# Interface variants of an antibody Fv against an AlpA family phage regulatory protein

The target is an AlpA family phage regulatory protein from Xanthomonadales: MSAAQNIPWEHRAIGAEEVGQILGLAPRTVLETVACRPDFPIRLTMRPATWVAGEVVEWRDRNRAGLPKGRKR

The starting binder is an antibody Fv: VH: QVQLVQSGAEVKKPGASVKVSCKASGYTFTRGFAHWVRQAPGQGLEWMGRIYLQTGITKYAPRLQDRVTMTRDTSTSTVYMELSSLRSEDTAVYYCARDLRPVRSAFEYWGQGTTVTVSS VL: DVVMTQSPLSLPVTLGQPASISCKSSQSLLYLGGINLLNWFQQRPGQSPRRLIYEGSNRASGVPDRFSGSGSGTDFTLKISRVEAEDVGVYYCMQNLFFPFTFGQGTRLEIK

Folding the sequences together gives this model.
């Protein structure tokens, strides 16, 4: 028997609150800004808005560098 | 083309530890997960655990979690699996395996295997 | 733990004939988006495993189209439409939806 926590973290469907925890942003900021970016992962569901956790984390990691040249560290 | 090259065969006594390496090439090393799978002689496959290569976060099979440690070295593109307190039933071929996807990762690429023999 | 049960465990097949291997899981492997997290691997004698099928029915790169996967939820099937000599080996199903990831016991395919 498995519980929800036996599921790999990257497979979980997460809402704006959890996306915010991953990105260090308020859920409202996620919905109004980051989730609107064309390079952000496509929503898994619309109502409620959810995303696949592993895709959000990979997106964060690609965008972590923040350097003026666009390089990652 | 993705390659996973593992360290050579090991012979160990009960109670010792073994550390197997898996050097990756042909892709961005920090993408996705690396997994370790073992196969005792004449037996099936057993998943031992995995490591997320970007961060080093691990998940181990419960049967082994007290004895297994997985690490990675991004500067050498190498993943390690260490198994301590070895017993004769740990005699097996140990495989590293990878998938480059960030989700639904499963063993797309396999190393050649490392034979570990534990005998008294 | 999710138990993966394969049948048959030994499969003698005449060259050129079809082969079919069953895999049943103790829990549904249906993931979001209708995707089944069920994989099939081939291990030829003396070799590392090789992925044949992922997500229930997708052939991995370089796998001949005589291999196909089907099924959903708890019941899955690997089919080889025409067995060739190079297909000798052990076939494993594996689930990657729940920790720990688990394999079936294996099905040994032999040419009779």

Numbering is sequential along each chain. Binder residues carry the prefix VH or VL, and unprefixed residues belong to the target.

The site joins an N-terminal segment, Asn6 to Ala13, with a helix bearing Gly54, Glu55, Val57, Glu58, Arg60, Asp61 and Arg64. The loop residues Ile42, Leu44 and Val52 complete it. Initially, CDR-L3 covers Asn6 to Pro8, CDR-L1 meets His11, Ala13 and Leu44, and the VH loops span Trp9, Glu10 and the helix.

All effects on binding are computed judgements of predicted structures, and neither the structures nor the outcomes are measured. Each round applies two swaps to the template, meaning the best design so far, and is compared with it.

## Round 1

With VH p.Gln54His + VL p.Phe101Leu, the modelled interface deteriorates. VH Gln54 in CDR-H2 rests against Asp61, and VL Phe101 in CDR-L3 against Pro8, but neither replacement keeps a steady contact. VL Leu32 also loses Ala13. Leucine may lack the reach of the ring, although either swap could be responsible. The starting design remains the template.

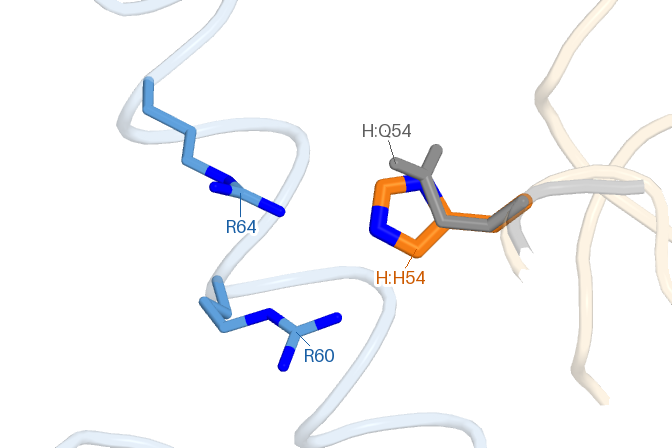
VH p.Gln54His near Arg60 and Arg64, with the old binder laid onto the new pose (old side chain gray, new one orange, target residues blue). The close-ups each come from a single predicted structure, whose polar contacts are dashed; the text goes by what most predictions agree on, which may be fewer bonds.

## Round 2

VH p.Pro102His + VL p.Phe99Val is predicted to be strongly deleterious. In the template, VH Pro102 in CDR-H3 lies against Glu58, while VL Phe99 in CDR-L3 covers Asn6, Ile7 and Pro8 and shares a backbone hydrogen bond with Asn6. The variant cannot be placed reliably, so crowding by histidine and lost coverage by valine are only possible explanations.

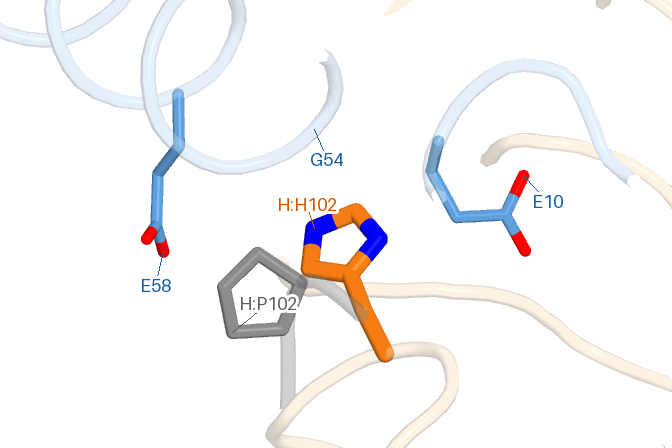
VH p.Pro102His near Glu10, Gly54 and Glu58, with the variant laid onto the template's pose.

## Round 3

After VH p.Phe33Tyr + VH p.Arg50His, the modelled interaction gets much weaker. VH Phe33 in CDR-H1 originally sits against Trp9 and Glu10, and VH Arg50 in CDR-H2 forms a salt bridge with Glu10. No dependable pose emerges, but histidine, shorter and mostly uncharged, would be unlikely to preserve that bridge.

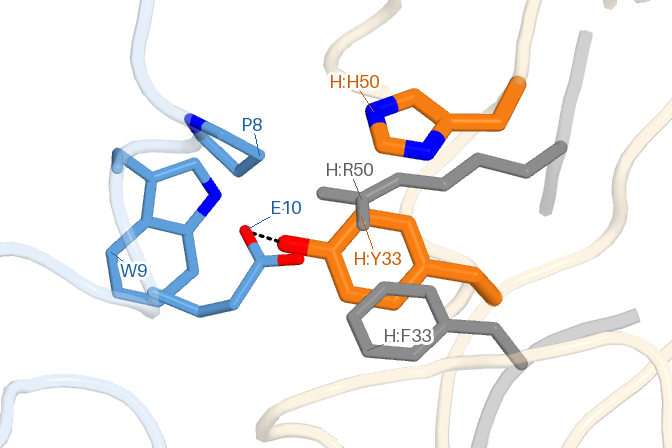
VH p.Phe33Tyr + VH p.Arg50His beside Pro8, Trp9 and Glu10.

## Round 4

VH p.Arg50Asn + VH p.Val103Lys is predicted to diminish binding sharply. Asparagine removes the charge facing Glu10. Lysine puts a long, charged chain where VH Val103 of CDR-H3 fits among Glu10, Val52 and Gly54. Either could disturb the fit, and the variant's placement is too uncertain to distinguish them.

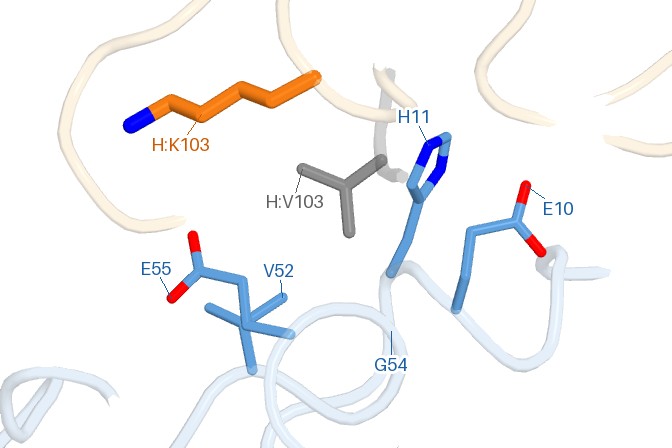
VH p.Val103Lys near Glu10, Val52, Gly54 and Glu55, superimposed on the template's pose.

## Round 5

The modelled interface deteriorates severely with VH p.Arg50Trp + VL p.Phe98Leu. Tryptophan offers Glu10 bulk without a complementary charge, and leucine replaces the CDR-L3 ring that touches Ile7. The new contacts cannot be assigned, but the repeated removal of VH Arg50 makes its salt bridge the leading suspect.

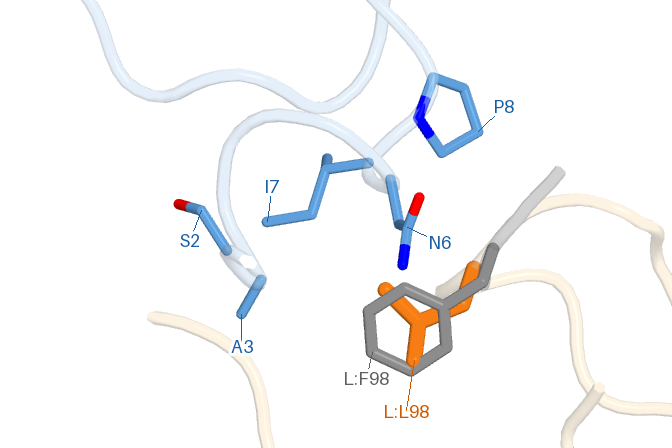
VL p.Phe98Leu beside Asn6, Ile7 and Pro8.

## Round 6

VH p.Phe33Pro + VH p.Arg50Tyr is predicted to be highly deleterious. Proline removes the ring beside Trp9 and constrains the backbone, while neutral tyrosine cannot form an ion pair with Glu10. The model finds no convincing arrangement, plausibly because two partners of Glu10 change together.

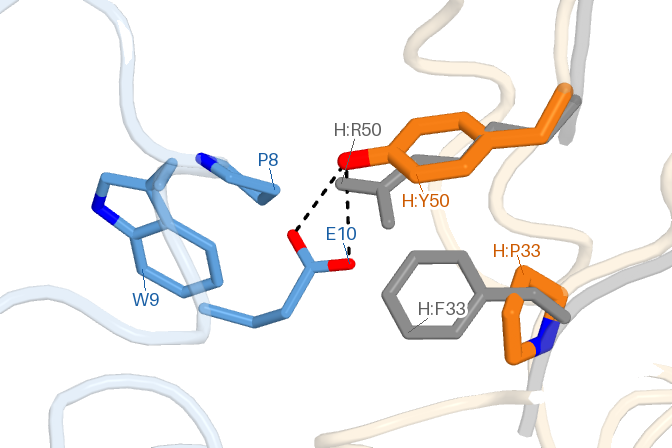
VH p.Phe33Pro + VH p.Arg50Tyr with Pro8, Trp9 and Glu10.

## Round 7

With VH p.Phe33Tyr + VH p.Val103Ala, the modelled interaction gets weaker. VH Tyr33 hydrogen-bonds to Glu10 but gives up Trp9. VH Ala103 keeps Gly54 and exchanges Glu10 and Val52 for Glu55. Elsewhere, VH Tyr52 loses Trp9 and Val57, and VH Gln54 no longer rests on Asp61. New salt bridges, from VH Arg101 to Glu58 and VH Arg104 to Glu55, apparently fail to offset the lost packing.

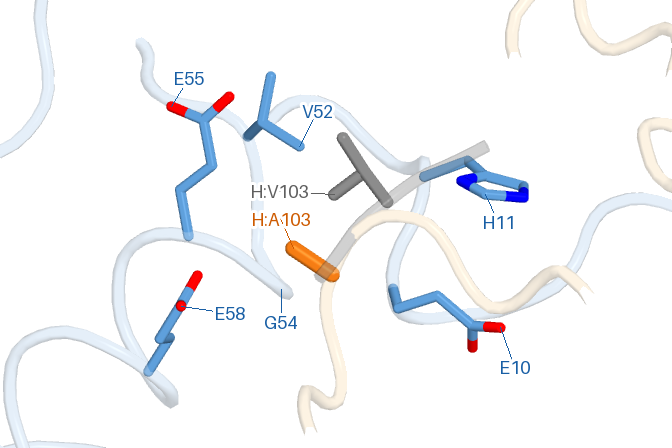
VH p.Val103Ala among Glu10, Val52, Gly54 and Glu55.

## Round 8

VL p.Phe98Ser + VL p.Phe101Tyr is predicted to be neutral. VL Ser98 only grazes Asn6 to Pro8, whereas VL Tyr101 preserves the ring contact with Pro8. Contacts also shift across VH: for example, VH Arg101 pairs with Glu58, while VH Tyr52 loses Val57 and its hydrogen bond to Asp61. The VL Phe98 ring seems dispensable here, which further implicates VH Arg50 in round 5.

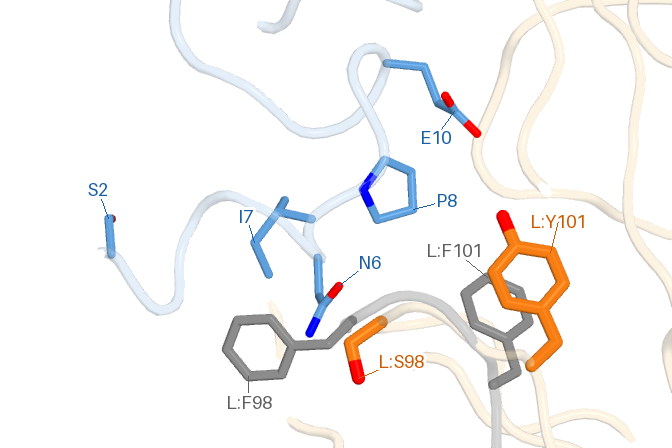
VL p.Phe98Ser + VL p.Phe101Tyr near Asn6, Ile7, Pro8 and Glu10.

## Round 9

VH p.Ser105Phe + VL p.Phe101Arg is predicted to diminish binding. VH position 105 in CDR-H3 makes no lasting contact with either side chain. VL Arg101 abandons Pro8 for a salt bridge with Glu10 and a hydrogen bond to His11. CDR-H3 gains contacts with His11 too, but loses some with Gly54 and Glu58. The added polar bonds may not repay that displaced packing. The template is still the starting design.

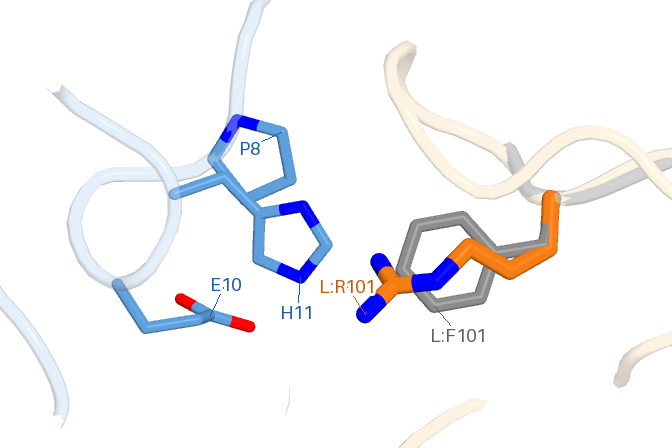
VL p.Phe101Arg with Pro8, Glu10 and His11, the old binder overlaid on the new pose.

## Round 10

With VH p.Pro102Val + VH p.Val103Ala, the modelled interface improves, and this variant becomes the template. Where proline touched only Glu58, VH Val102 also meets Trp9 and Gly54, and VH Ala103 settles against Gly54 and Glu55. Both hydrogen-bond to Glu58 through their backbones. VH Gln54 gains hydrogen bonds to Arg60 and Asp61 as VH Tyr52 releases Val57 and Asp61.

Replacing proline frees a backbone amide, which may let the loop engage the acidic helix more closely. The alanine also appeared in round 7, so its effect may depend on the accompanying swap.

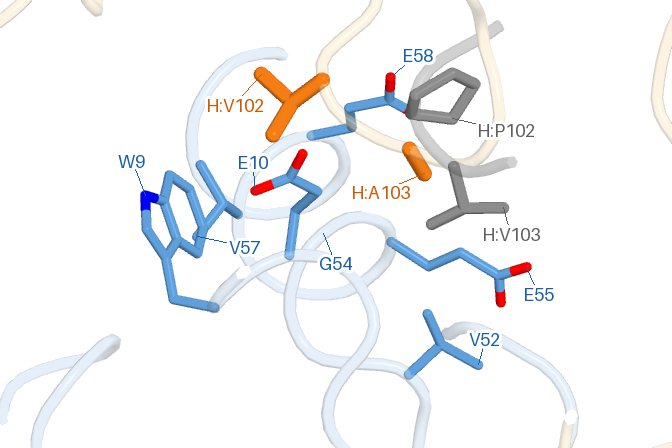
VH p.Pro102Val + VH p.Val103Ala with Trp9, Gly54, Glu55 and Glu58.

## Round 11

VH p.Arg101Tyr + VL p.Phe99Trp leaves the modelled interaction essentially unchanged and is not retained. VH Tyr101 in CDR-H3 stays against Glu58 without the former salt bridge, and VH Arg31 supplies one instead, perhaps in compensation. VL Trp99 keeps Pro8 and the backbone bond to Asn6, with its packing moving from Ile7 to Asn6.

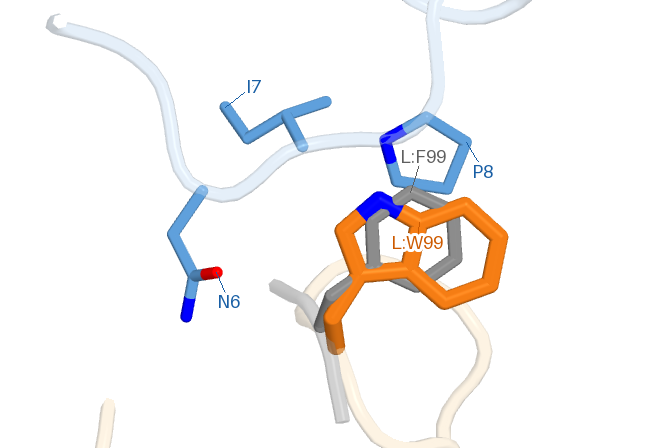
VL p.Phe99Trp beside Asn6, Ile7 and Pro8.

## Round 12

VH p.Gln54Glu + VL p.Gly33Arg is predicted to boost binding, and both swaps are carried forward. VH Glu54 replaces hydrogen bonds to Arg60 and Asp61 with salt bridges to Arg60 and Arg64, despite the nearby negative charge of Asp61. In CDR-L1, where glycine scarcely reached Leu44, VL Arg33 pairs with Glu55 and hydrogen-bonds to the Ile42 backbone. VH Val102 also gains Val57. Charge complementarity is a plausible explanation at both positions, although their contributions cannot be separated.

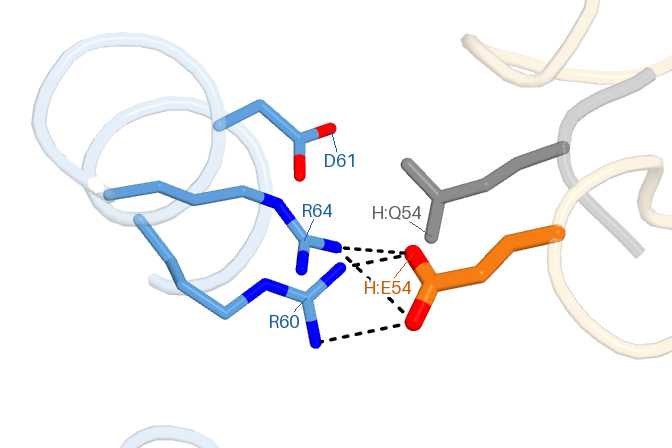
VH p.Gln54Glu with Arg60, Asp61 and Arg64.

## Round 13

After VH p.Arg101Tyr + VL p.Leu37Phe, the modelled interaction gets stronger, giving a new template. VH Tyr101 trades the Glu58 salt bridge for packing, and VL Phe37 in CDR-L1 lies against His11 as leucine did. VH Val102 adds Glu10 and Gly54, and VL Tyr31 adds Ile7, although hydrogen bonds from VH Ala103 to Glu58 and VL Tyr31 to His11 disappear.

The broader rings may fill the interface better. Round 11 hints that the tyrosine alone is insufficient, but it involved a different partner swap and template.

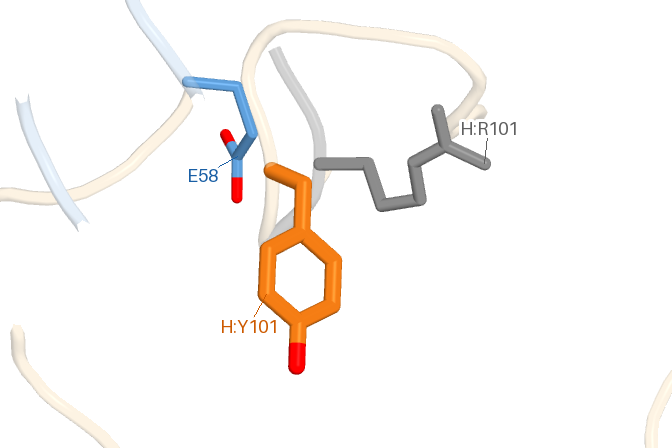
VH p.Arg101Tyr beside Glu58.

## Round 14

VL p.Tyr31Phe + VL p.Phe99Tyr is predicted to be neutral, so the template stands. VL Phe31 still touches Ile7 and His11. VL Tyr99 retains Ile7, Pro8 and the backbone bond to Asn6, and now leans on Asn6 too. The rings appear to matter more than the presence of a hydroxyl.

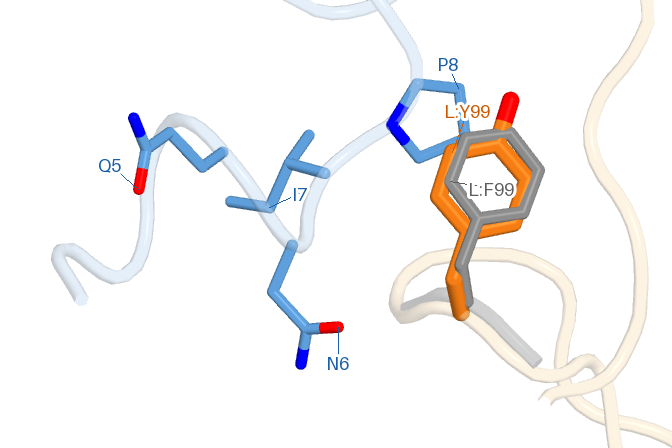
VL p.Phe99Tyr along Gln5, Asn6, Ile7 and Pro8.

## Round 15

With VH p.Arg31Lys + VL p.Arg33Ser, the modelled interface deteriorates. VH Arg31 in CDR-H1 only brushes Glu58, Asp61 and Arg62, and lysine holds no steady contact. Serine forfeits the bonds of VL Arg33 to Ile42 and Glu55 and hardly reaches Leu44 or Val52, both of which the arginine lay against. VL Leu32 also loses Arg12 and Ala13, and VL Leu97 loses Ile7. These losses make the VL swap the likelier cause.

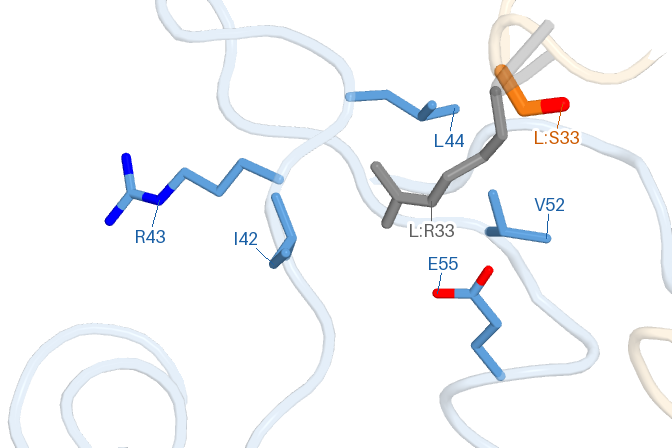
VL p.Arg33Ser near Ile42, Leu44, Val52 and Glu55.

## Round 16

VH p.Val102Gly + VL p.Arg33Phe is predicted to diminish binding greatly. Glycine surrenders the valine's contacts with Trp9, Glu10, Gly54 and Val57 and its backbone bond to Glu58. VH Tyr101 takes over part of that surface, but VH Ala103 loses Gly54 and Glu55. VL Phe33 touches Leu44 and Thr45 without the arginine's polar bonds. A looser CDR-H3 may compound the loss in CDR-L1.

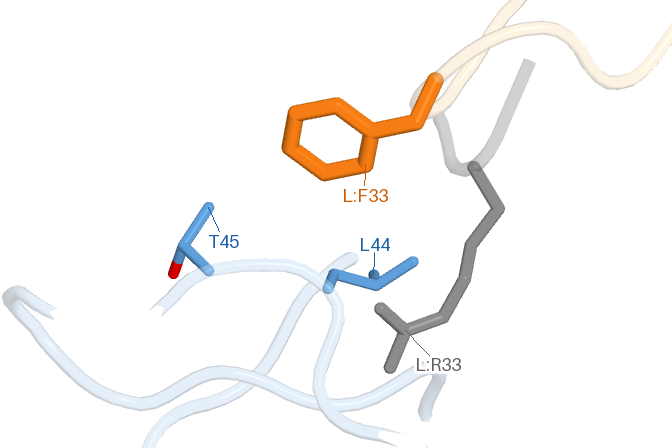
VL p.Arg33Phe beside Leu44 and Thr45, with the old binder laid onto the new pose.

## Round 17

Following VH p.Ala103Arg + VL p.Arg33Tyr, the modelled interaction gets weaker. VH Arg103 takes over the Glu55 salt bridge and meets Val52, but leaves Gly54. VL Tyr33 keeps Leu44 and Val52 and bonds to the backbone of His11 instead of Ile42, while VL Leu32 loses Ala13 and Leu44. Supplying the charge from another loop does not seem to reproduce the template's fit.

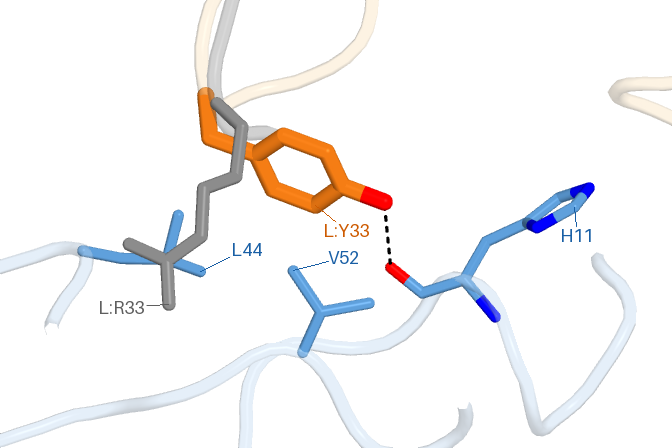
VL p.Arg33Tyr with His11, Leu44 and Val52, the old binder overlaid on the new pose.

## Round 18

VH p.Arg50Leu + VL p.Asn96His is predicted to be severely deleterious. VH Leu50 loses the Glu10 salt bridge and finds no stable substitute. In CDR-L3, VL Asn96 forms a backbone hydrogen bond with His11, whereas histidine merely skims Pro8 and His11. The result fits a dependence on VH Arg50, though the second lost bond may contribute.

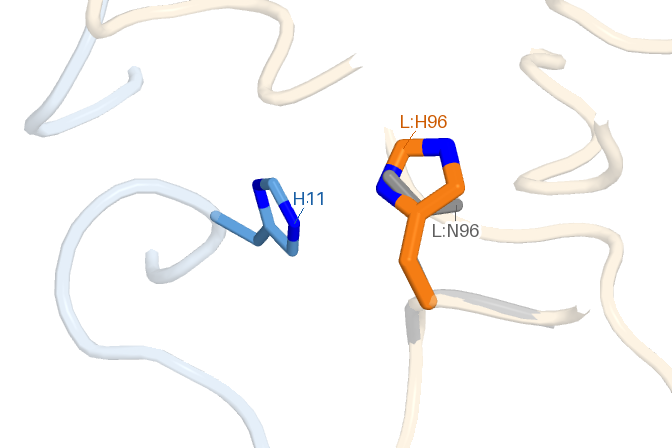
VL p.Asn96His beside His11.

## The final design and the target's preferences

The best design overall comes from round 13: VH: QVQLVQSGAEVKKPGASVKVSCKASGYTFTRGFAHWVRQAPGQGLEWMGRIYLETGITKYAPRLQDRVTMTRDTSTSTVYMELSSLRSEDTAVYYCARDLYVARSAFEYWGQGTTVTVSS VL: DVVMTQSPLSLPVTLGQPASISCKSSQSLLYLRGINFLNWFQQRPGQSPRRLIYEGSNRASGVPDRFSGSGSGTDFTLKISRVEAEDVGVYYCMQNLFFPFTFGQGTRLEIK

It carries VH p.Gln54Glu + VH p.Arg101Tyr + VH p.Pro102Val + VH p.Val103Ala + VL p.Gly33Arg + VL p.Leu37Phe. Its modelled interface is far better than that of the starting design and is predicted with moderate confidence.

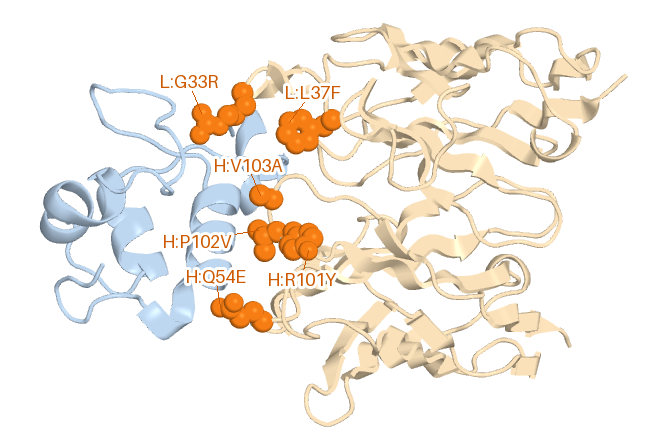
The whole final complex, with the target pale blue, the binder pale orange and side chains that differ from the start as orange spheres.

The predictions favor complementary charges at three places: VH Arg50 against Glu10, VH Glu54 against Arg60 and Arg64, and VL Arg33 against Glu55, where it also reaches the Ile42 backbone. In CDR-H3, they favor compact nonpolar residues, VH Val102 and VH Ala103, around Gly54, with a backbone free to bond to Glu58.

Aromatic rings supply much of the remaining surface. VH Phe33 and VH Tyr52 meet Trp9, VH Tyr101 meets Glu58, and VL positions 31, 37, 99 and 101 cover Ile7, Pro8 and His11. Exchanging one ring for another appears tolerated at VL positions 31, 99 and 101, as does serine at VL position 98.

Because all swaps are paired, these preferences remain inferences. The predictions argue most consistently against replacing VH Arg50 or VL Arg33. They also disfavor variants with glycine or histidine at VH position 102, long cations at VH position 103, or non-aromatic residues at VL positions 99 and 101, and they give little reason to trade established packing for an extra salt bridge.